# Nanobody mutations against an Enterococcus italicus KOW domain-containing protein

The target is a KOW domain-containing protein from Enterococcus italicus.

Target sequence: MVKDIQEIQIGERYEVKPKGFHRAIRGKVQKVTADKIYFEVEHCELVDKPIASETPLVEAEIFDIKKSLTEHYFFS

Starting nanobody, numbered sequentially along the chain: EVQLAESGGGLVEPGGSLRLSCAASGRNFSVLLWGWGRQAPGKQRELVATIFEDGSIKYVDSVKGRFTISRDNAKNTVYLQMNSLKPEDTAVYYCNALLRYSGGGSHYSWGQGTQVTVSS

Predicted complex (target, then binder):
């Protein structure tokens, strides 16, 4: 489910489909602003590895988020 | 078109220090974030440090307490002060910046890289 951006916390992990990527990626939140979220890419499909290697932090909007990943329940 | 130019790399003994600089040249842009990455032979490029528009900073754990990122907005320049250098810090260091142009678009620009070698 899509969250309100105010609910996004640094360190949380999400599946997200950012502009310029072919497929959704798994990212860890590094920074949240009023309207943007910055992710470190932890996993992406092979087709996206070239762009991921050139994109240290992926800029996304709340509507790009596909789902929360369950591992955030384990104190990480 | 904005270009990034790095300087300050070199050869240094373990425990030594180096200061890297990276300047952005061009017009009609602002910097949303600056970063430094590094790539050692045979390894994937990794993030080292990031400074965001609001001044907040992130480091990779392996450099915390030893490296300091800073910037001079008037000069469109980012710095990486590297202290207590270890052989495992040997890599090509790349600056990067996420730029916003006055026309509304944003994109990353990367420097050409500068070699840092730490050897006993």
């Amino acid at each position: 489910m899509v969250k309100d951006i105010q609910e996004i916390q640094i360190g949380e992990r999400y599946e997200v489909k950012p502009k310029g990527f072919h497929r959704a990626i798994r990212g860890k939140v590094q920074k949240v602003t009023a309207d943007k979220i910055y992710f470190e890419v932890e996993h992406c499909e092979l087709v996206d590895k070239p762009i991921a290697s050139e994109t240290p932090l992926v800029e996304a909007e709340i509507f790009d988020i596909k789902k929360s990943l369950t591992e955030h329940y384990f104190f990480s | 078109e904005v270009q990034l130019a790095e300087s300050g790399g070199g050869l240094v003994e373990p425990g030594g220090s180096l200061r890297l600089s990276c300047a952005a040249s061009g017009r009609n842009f602002s910097v949303l974030l600056w970063g430094w990455g590094r790539q050692a032979p045979g390894k994937q490029r990794e993030l080292v440090a990031t400074i965001f528009e609001d001044g907040s900073i992130k480091y990779v754990d392996s450099v915390k307490g030893r490296f300091t990122i800073s910037r001079d907005n008037a000069k469109n320049t980012v710095y990486l002060q590297m202290n207590s250098l270890k052989p495992e810090d040997t890599a090509v260091y790349y600056c990067n910046a996420l730029l916003r142009y006055s026309g509304g678009g944003s994109h990353y620009s990367w420097g050409q890289g500068t070699q840092v070698t730490v050897s006993s």

All structures and outcomes here are a structural model's predictions, plausible but not verified by experiment.

## CDR1 and CDR2

What happens when the binder changes from L to F at position 33, in CDR1?

The mutant scores below the parent sequence, the best design so far, which is replaced only when a mutant beats it. L33 rests against the target's Y38. Phenylalanine could also suit an aromatic neighbor, but the model cannot place this mutant reliably, so the cause is unclear.

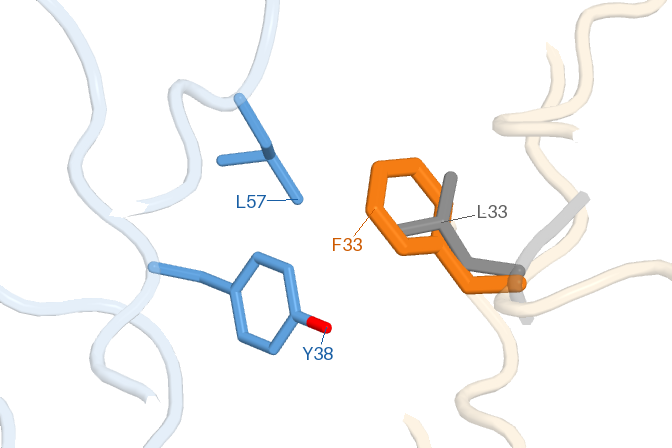
L to F at position 33 beside target Y38 and L57, with the old side chain gray, the new one orange and target residues blue. Throughout, dashed lines are the polar contacts of just the one model drawn; the text goes by what most predictions agree on, which may be fewer bonds.

How does L to N at position 32 fare together with D to G at position 54?

The pair is predicted to impair binding severely. In the parent, L32 of CDR1 only grazes target Y38 and E59, while D54 of CDR2 forms a salt bridge with target K31. Glycine cannot supply that charge, a plausible cost, but the mutant has no dependable structure and neither mutation can be singled out.

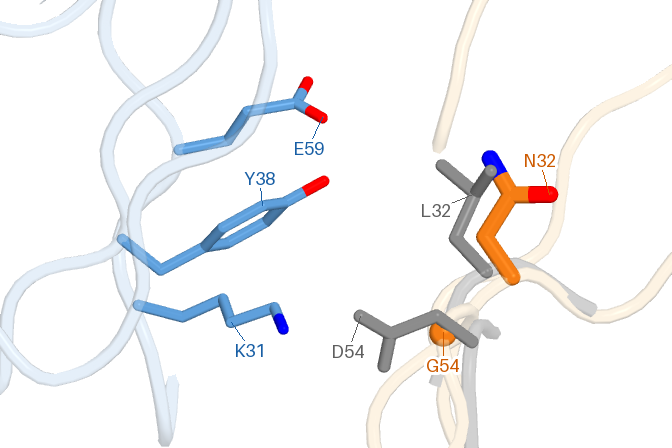
L to N at position 32 and D to G at position 54, overlaid on the earlier pose near target K31, Y38 and E59.

What about K to N at position 58, in CDR2?

This mutant outperforms the parent in silico and becomes the new parent sequence. The lysine hardly reaches target Q30, whereas asparagine hydrogen-bonds to both its side chain and its backbone. A short amide, able to donate and accept hydrogen bonds, seems well matched to this glutamine. Contact with target P56 also passes from the binder's L47 to its N96.

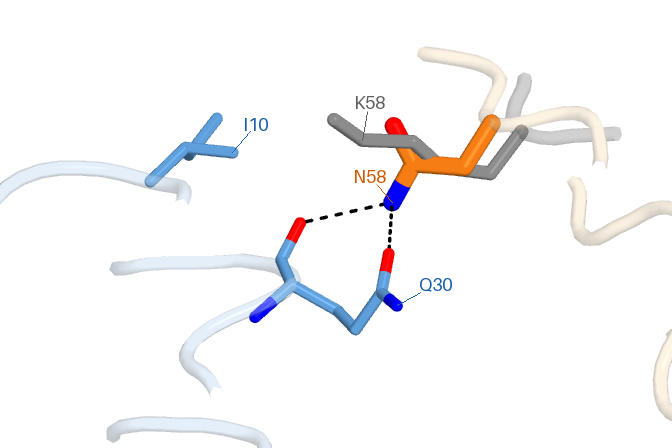
K to N at position 58, with target I10 and Q30.

## CDR3 and CDR2

What follows from Y to N at position 108, in CDR3?

The mutant scores far below the parent. Y108 lies against target T55, P56 and L57 and hydrogen-bonds to the backbone of L57. No reliable pose emerges with asparagine, which probably offers too little surface to cover this largely nonpolar patch.

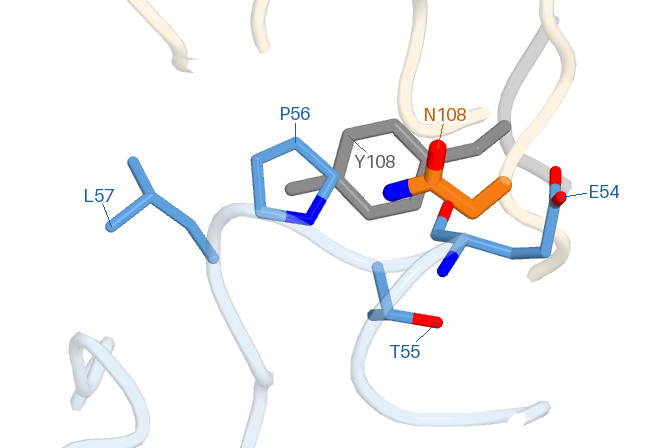
Y to N at position 108, with target E54, T55, P56 and L57.

How does the design respond to S to I at position 56, in CDR2?

It underperforms badly in silico. The binder's S56 hydrogen-bonds to target K31, the lysine that also pairs with D54. Isoleucine lacks a hydroxyl and would bring branched, nonpolar bulk near a charge, which may be why the model finds no convincing complex.

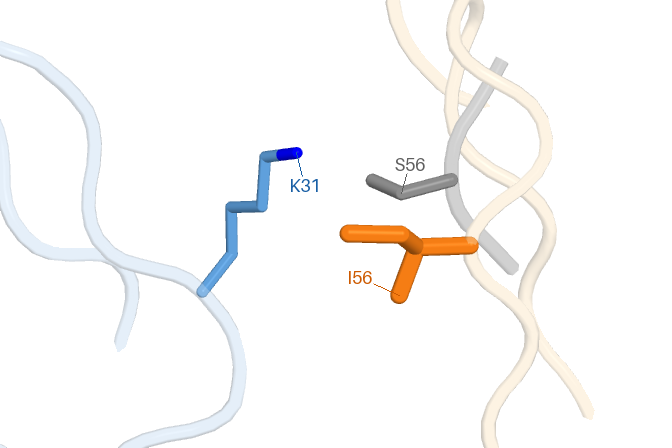
S to I at position 56, with target K31.

What is the effect of Y to R at position 108?

Arginine is predicted to impair binding greatly, and the docking becomes uncertain. It is long and can donate hydrogen bonds, but a flexible, charged chain is probably a poor substitute for the ring that lies across target T55, P56 and L57.

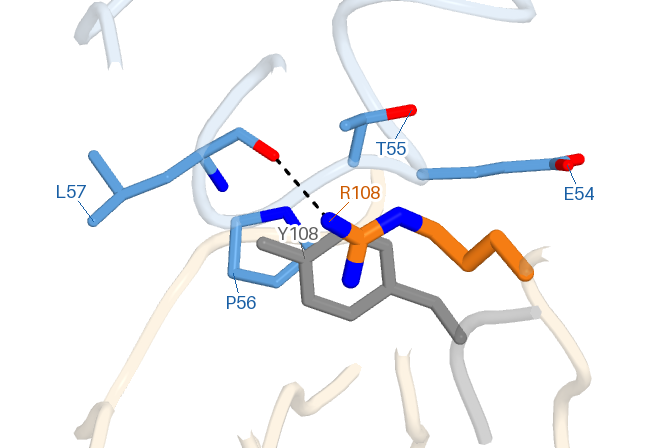
Y to R at position 108, with target E54, T55, P56 and L57.

Where do N to Y at position 58 and S to F at position 106 leave the design?

Together they score far below the parent. N58 hydrogen-bonds to target Q30, while S106 in CDR3 only brushes target E59. Either new ring might crowd a site that held a small polar residue, but without a trustworthy pose the two effects cannot be separated.

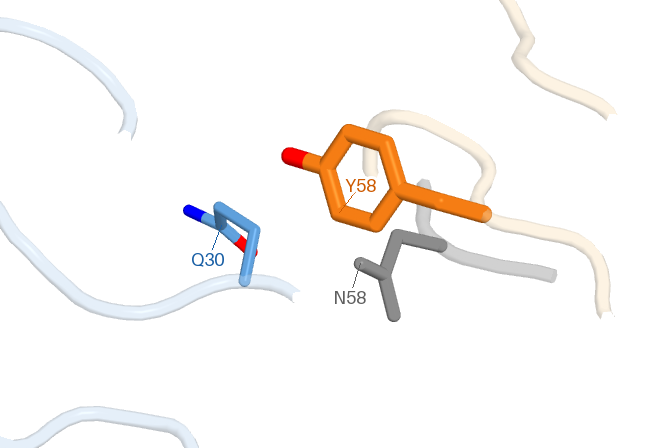
N to Y at position 58, with target Q30.

What comes of F to M at position 52 combined with L to I at position 98?

This mutant underperforms by a wide margin in silico and cannot be placed with confidence. F52 in CDR2 nestles against target K31, Y38 and L57, whereas L98 in CDR3 makes only glancing contact with Y38. Losing the flat ring looks the likelier cost, though the branching of isoleucine could matter too.

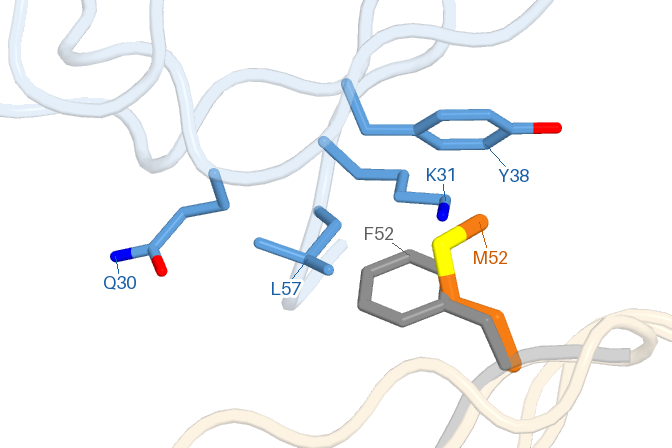
F to M at position 52, overlaid on the earlier pose with target Q30, K31, Y38 and L57.

How does D to E at position 54 compare?

It scores below the parent. Glutamate keeps the negative charge that pairs with target K31 but adds a methylene group. The extra length and flexibility may fit less well, although the modelled complex is too uncertain to show this.

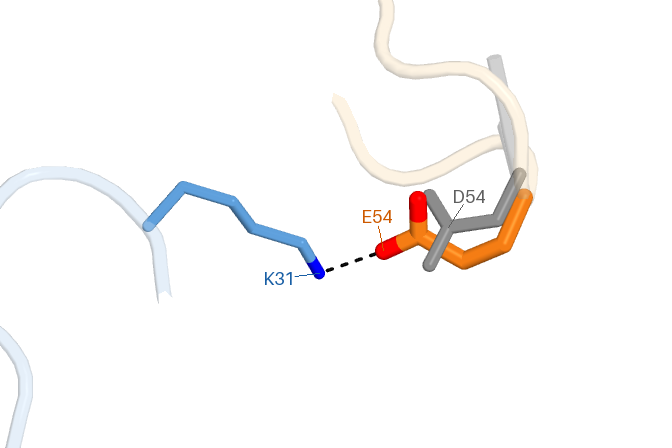
D to E at position 54, with target K31.

What does L to F at position 98 do?

The mutant scores about level with the parent and is not carried forward. Leucine scarcely meets target Y38, while phenylalanine presses against both Y38 and E59, and the binder's framework W110 gains contact with target E54. There is evidently room for a ring, but added contact does not necessarily raise predicted affinity.

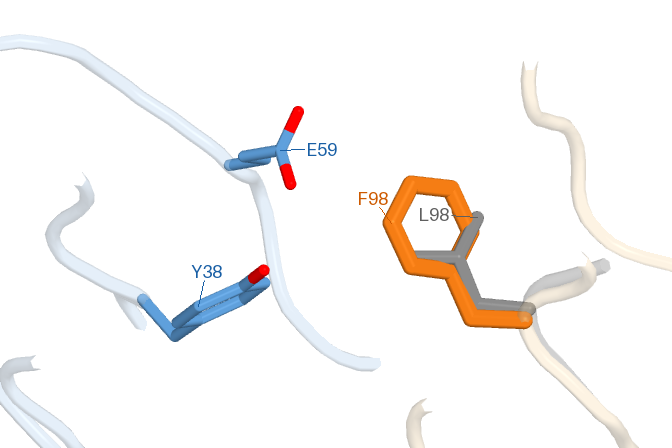
L to F at position 98, with target Y38 and E59.

What is the result of Y to D at position 108?

A large impairment of binding is predicted, with no settled pose. Aspartate removes the ring from target T55, P56 and L57 and brings a negative charge toward an already acidic region. Since neutral asparagine and positive arginine also fare poorly, the missing ring is the simplest shared explanation.

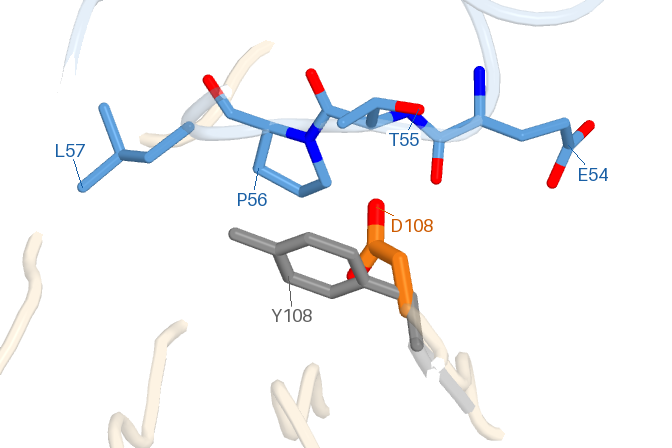
Y to D at position 108, overlaid on the earlier pose with target E54, T55, P56 and L57.

And D to I at position 54?

The mutant scores far below the parent, and its placement is unreliable. Isoleucine cannot form the salt bridge to target K31. Taken with the milder loss from glutamate, this suggests that both charge and side-chain length matter here.

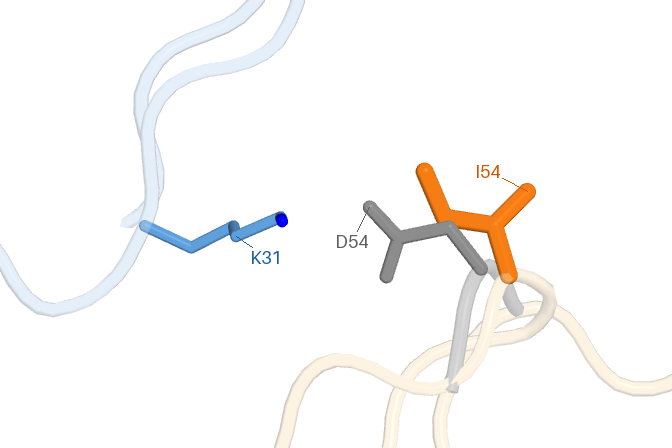
D to I at position 54, overlaid on the earlier pose with target K31.

## Combinations across the loops

What happens with L to F at position 33 alongside I to T at position 57?

The pair strongly outperforms the parent in silico, and both mutations join N58 in the new parent sequence. Where L33 met target Y38, F33 reaches both Y38 and L57. The binder's position 57, in CDR2, has no lasting target contact before or after.

The framework contacts rearrange too. The binder's R45 gains a salt bridge to target E54, and its L47 trades target L57 for E40 and P56. Meanwhile, binder N58 loses its bond to the Q30 backbone, and binder N96 leaves P56. Because F33 alone scored below the starting design, its value may depend on T57, N58 or both, and neither new mutation can take sole credit.

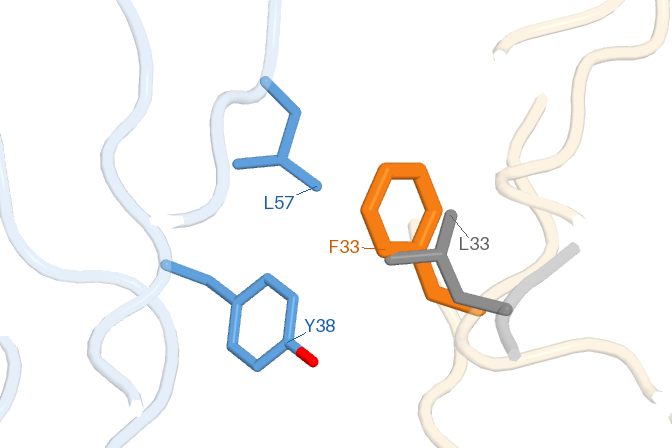
L to F at position 33, with target Y38 and L57.

How do L to F at position 32 and Y to W at position 108 fare together?

They are predicted to impair binding sharply. F32 lacks even leucine's faint contacts, and the pose shifts. W108 still meets target L57, but now lies against Q30 and E40 and hydrogen-bonds to the P56 backbone.

The binder's L47 and T50 move onto target I10, its F33 leaves Y38, and its R45 loses bonds to S53 and E54. The larger ring may not fit the tyrosine's site, though F32 could also drive the shift.

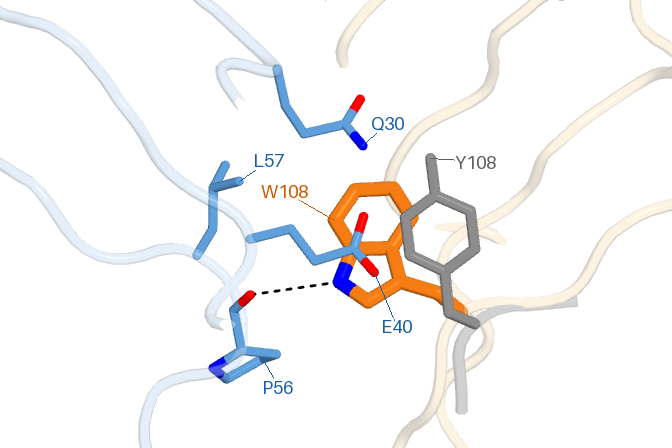
Y to W at position 108, with the old binder overlaid on the new pose and target Q30, E40, P56 and L57.

What about D to E at position 54 with N to L at position 58?

This mutant scores far below the parent. The binder's E54 keeps the salt bridge to target K31, and L58 still touches target Q30 but cannot hydrogen-bond to its amide. Binder T50 also loses its bond to Q30, R45 its salt bridge and L47 its contact with E40, although Y108 regains a bond to the target's L57 backbone. The weakened polar network may contribute, but glutamate was already unfavorable alone, so leucine's share is uncertain.

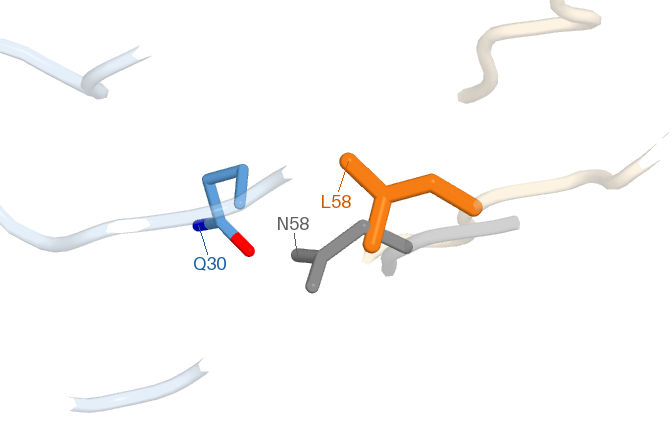
N to L at position 58, with target Q30.

What follows from L to P at position 32 plus Y to D at position 108?

The mutant underperforms heavily in silico, with no credible docking. Proline replaces a leucine that only skims target Y38 and E59, and it may constrain CDR1. Aspartate removes the ring from target T55, P56 and L57, which was very costly alone and could account for this result.

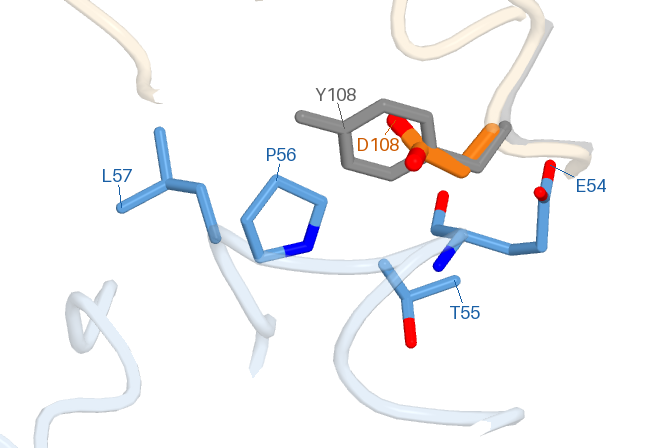
Y to D at position 108, overlaid on the earlier pose with target E54, T55, P56 and L57.

How does L to P at position 32 do with N to S at position 58?

The combination is predicted to impair binding. P32 keeps the same faint contacts as leucine, but serine, shorter than asparagine, hardly reaches target Q30 and loses the hydrogen bond. Binder T50 and F52 also let go of Q30, and L47 of E40.

The binder's Y108 gains a bond to the target's E59 backbone, while its R100 comes near the like-charged target K36. A looser hold on Q30 is a reasonable explanation, though proline may contribute.

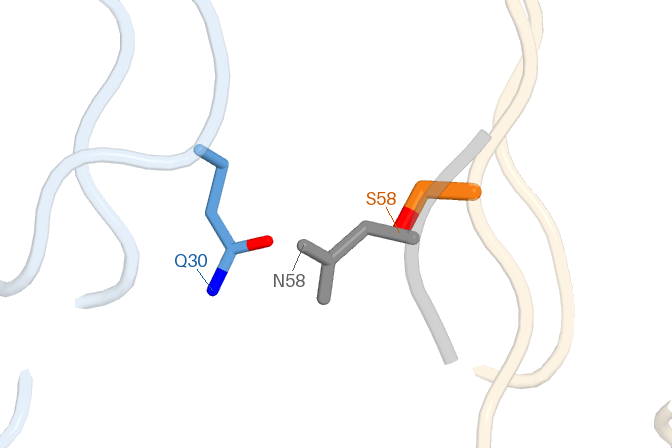
N to S at position 58, with target Q30.

What is the effect of F to L at position 33 together with F to L at position 52?

The mutant scores far below the parent and yields no dependable pose. Both rings contact target Y38 and L57, and F52 also reaches Q30 and K31. Leucines remain hydrophobic but probably leave this shared surface less well covered; their separate costs are unknown.

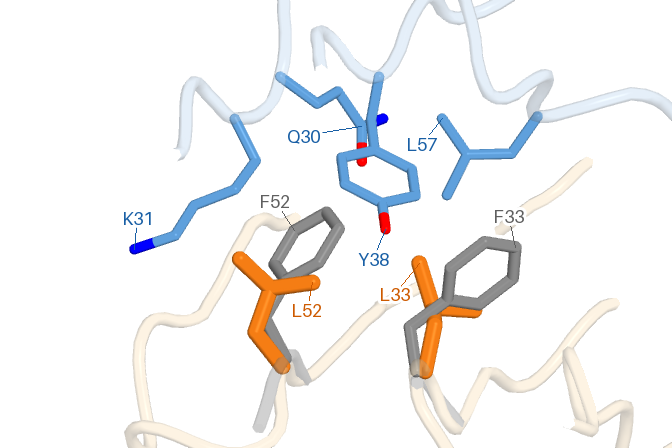
F to L at positions 52 and 33, overlaid on the earlier pose with target Q30, K31, Y38 and L57.

## What this target wants

The best design carries L to F at position 33, I to T at position 57 and K to N at position 58. It scores far above the starting nanobody, with moderate confidence in the modelled interface.

Final sequence: EVQLAESGGGLVEPGGSLRLSCAASGRNFSVLFWGWGRQAPGKQRELVATIFEDGSTNYVDSVKGRFTISRDNAKNTVYLQMNSLKPEDTAVYYCNALLRYSGGGSHYSWGQGTQVTVSS

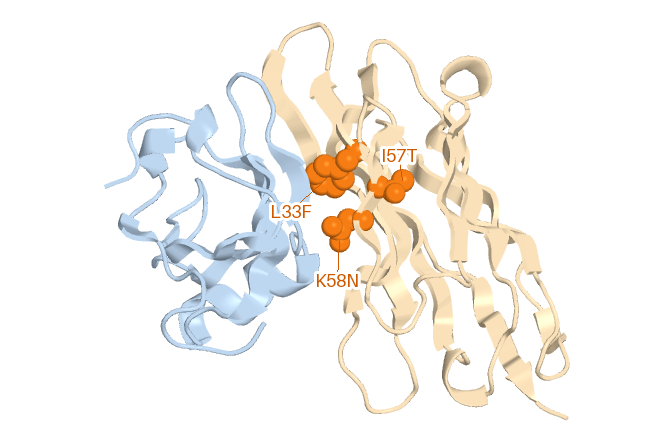
The whole final complex, with the target pale blue, the binder pale orange and side chains that differ from the start as orange spheres.

The predictions favor aromatic cover for the target's exposed strands and adjoining loop: binder Y108 over target T55, P56 and L57, and binder F52 against Y38 and L57. F33 joins them, but is favored only in the company of T57 and N58.

They also favor short polar partners in CDR2, with D54 and S56 facing target K31, and N58, supported by T50, facing Q30. In the framework, R45 pairs with target E54, L47 meets E40 and P56, and W110 contacts P56 and the E54 backbone, although none of these binder residues, nor T50, is tested by mutation.

The predictions argue against replacing Y108 with a small polar or charged residue, lengthening D54, or putting nonpolar side chains at positions 54 and 56. Replacing F52 or N58, or using tryptophan at 108, also looks unfavorable, though that evidence comes from paired mutations. Extra bulk at position 98 is tolerated but brings no predicted gain.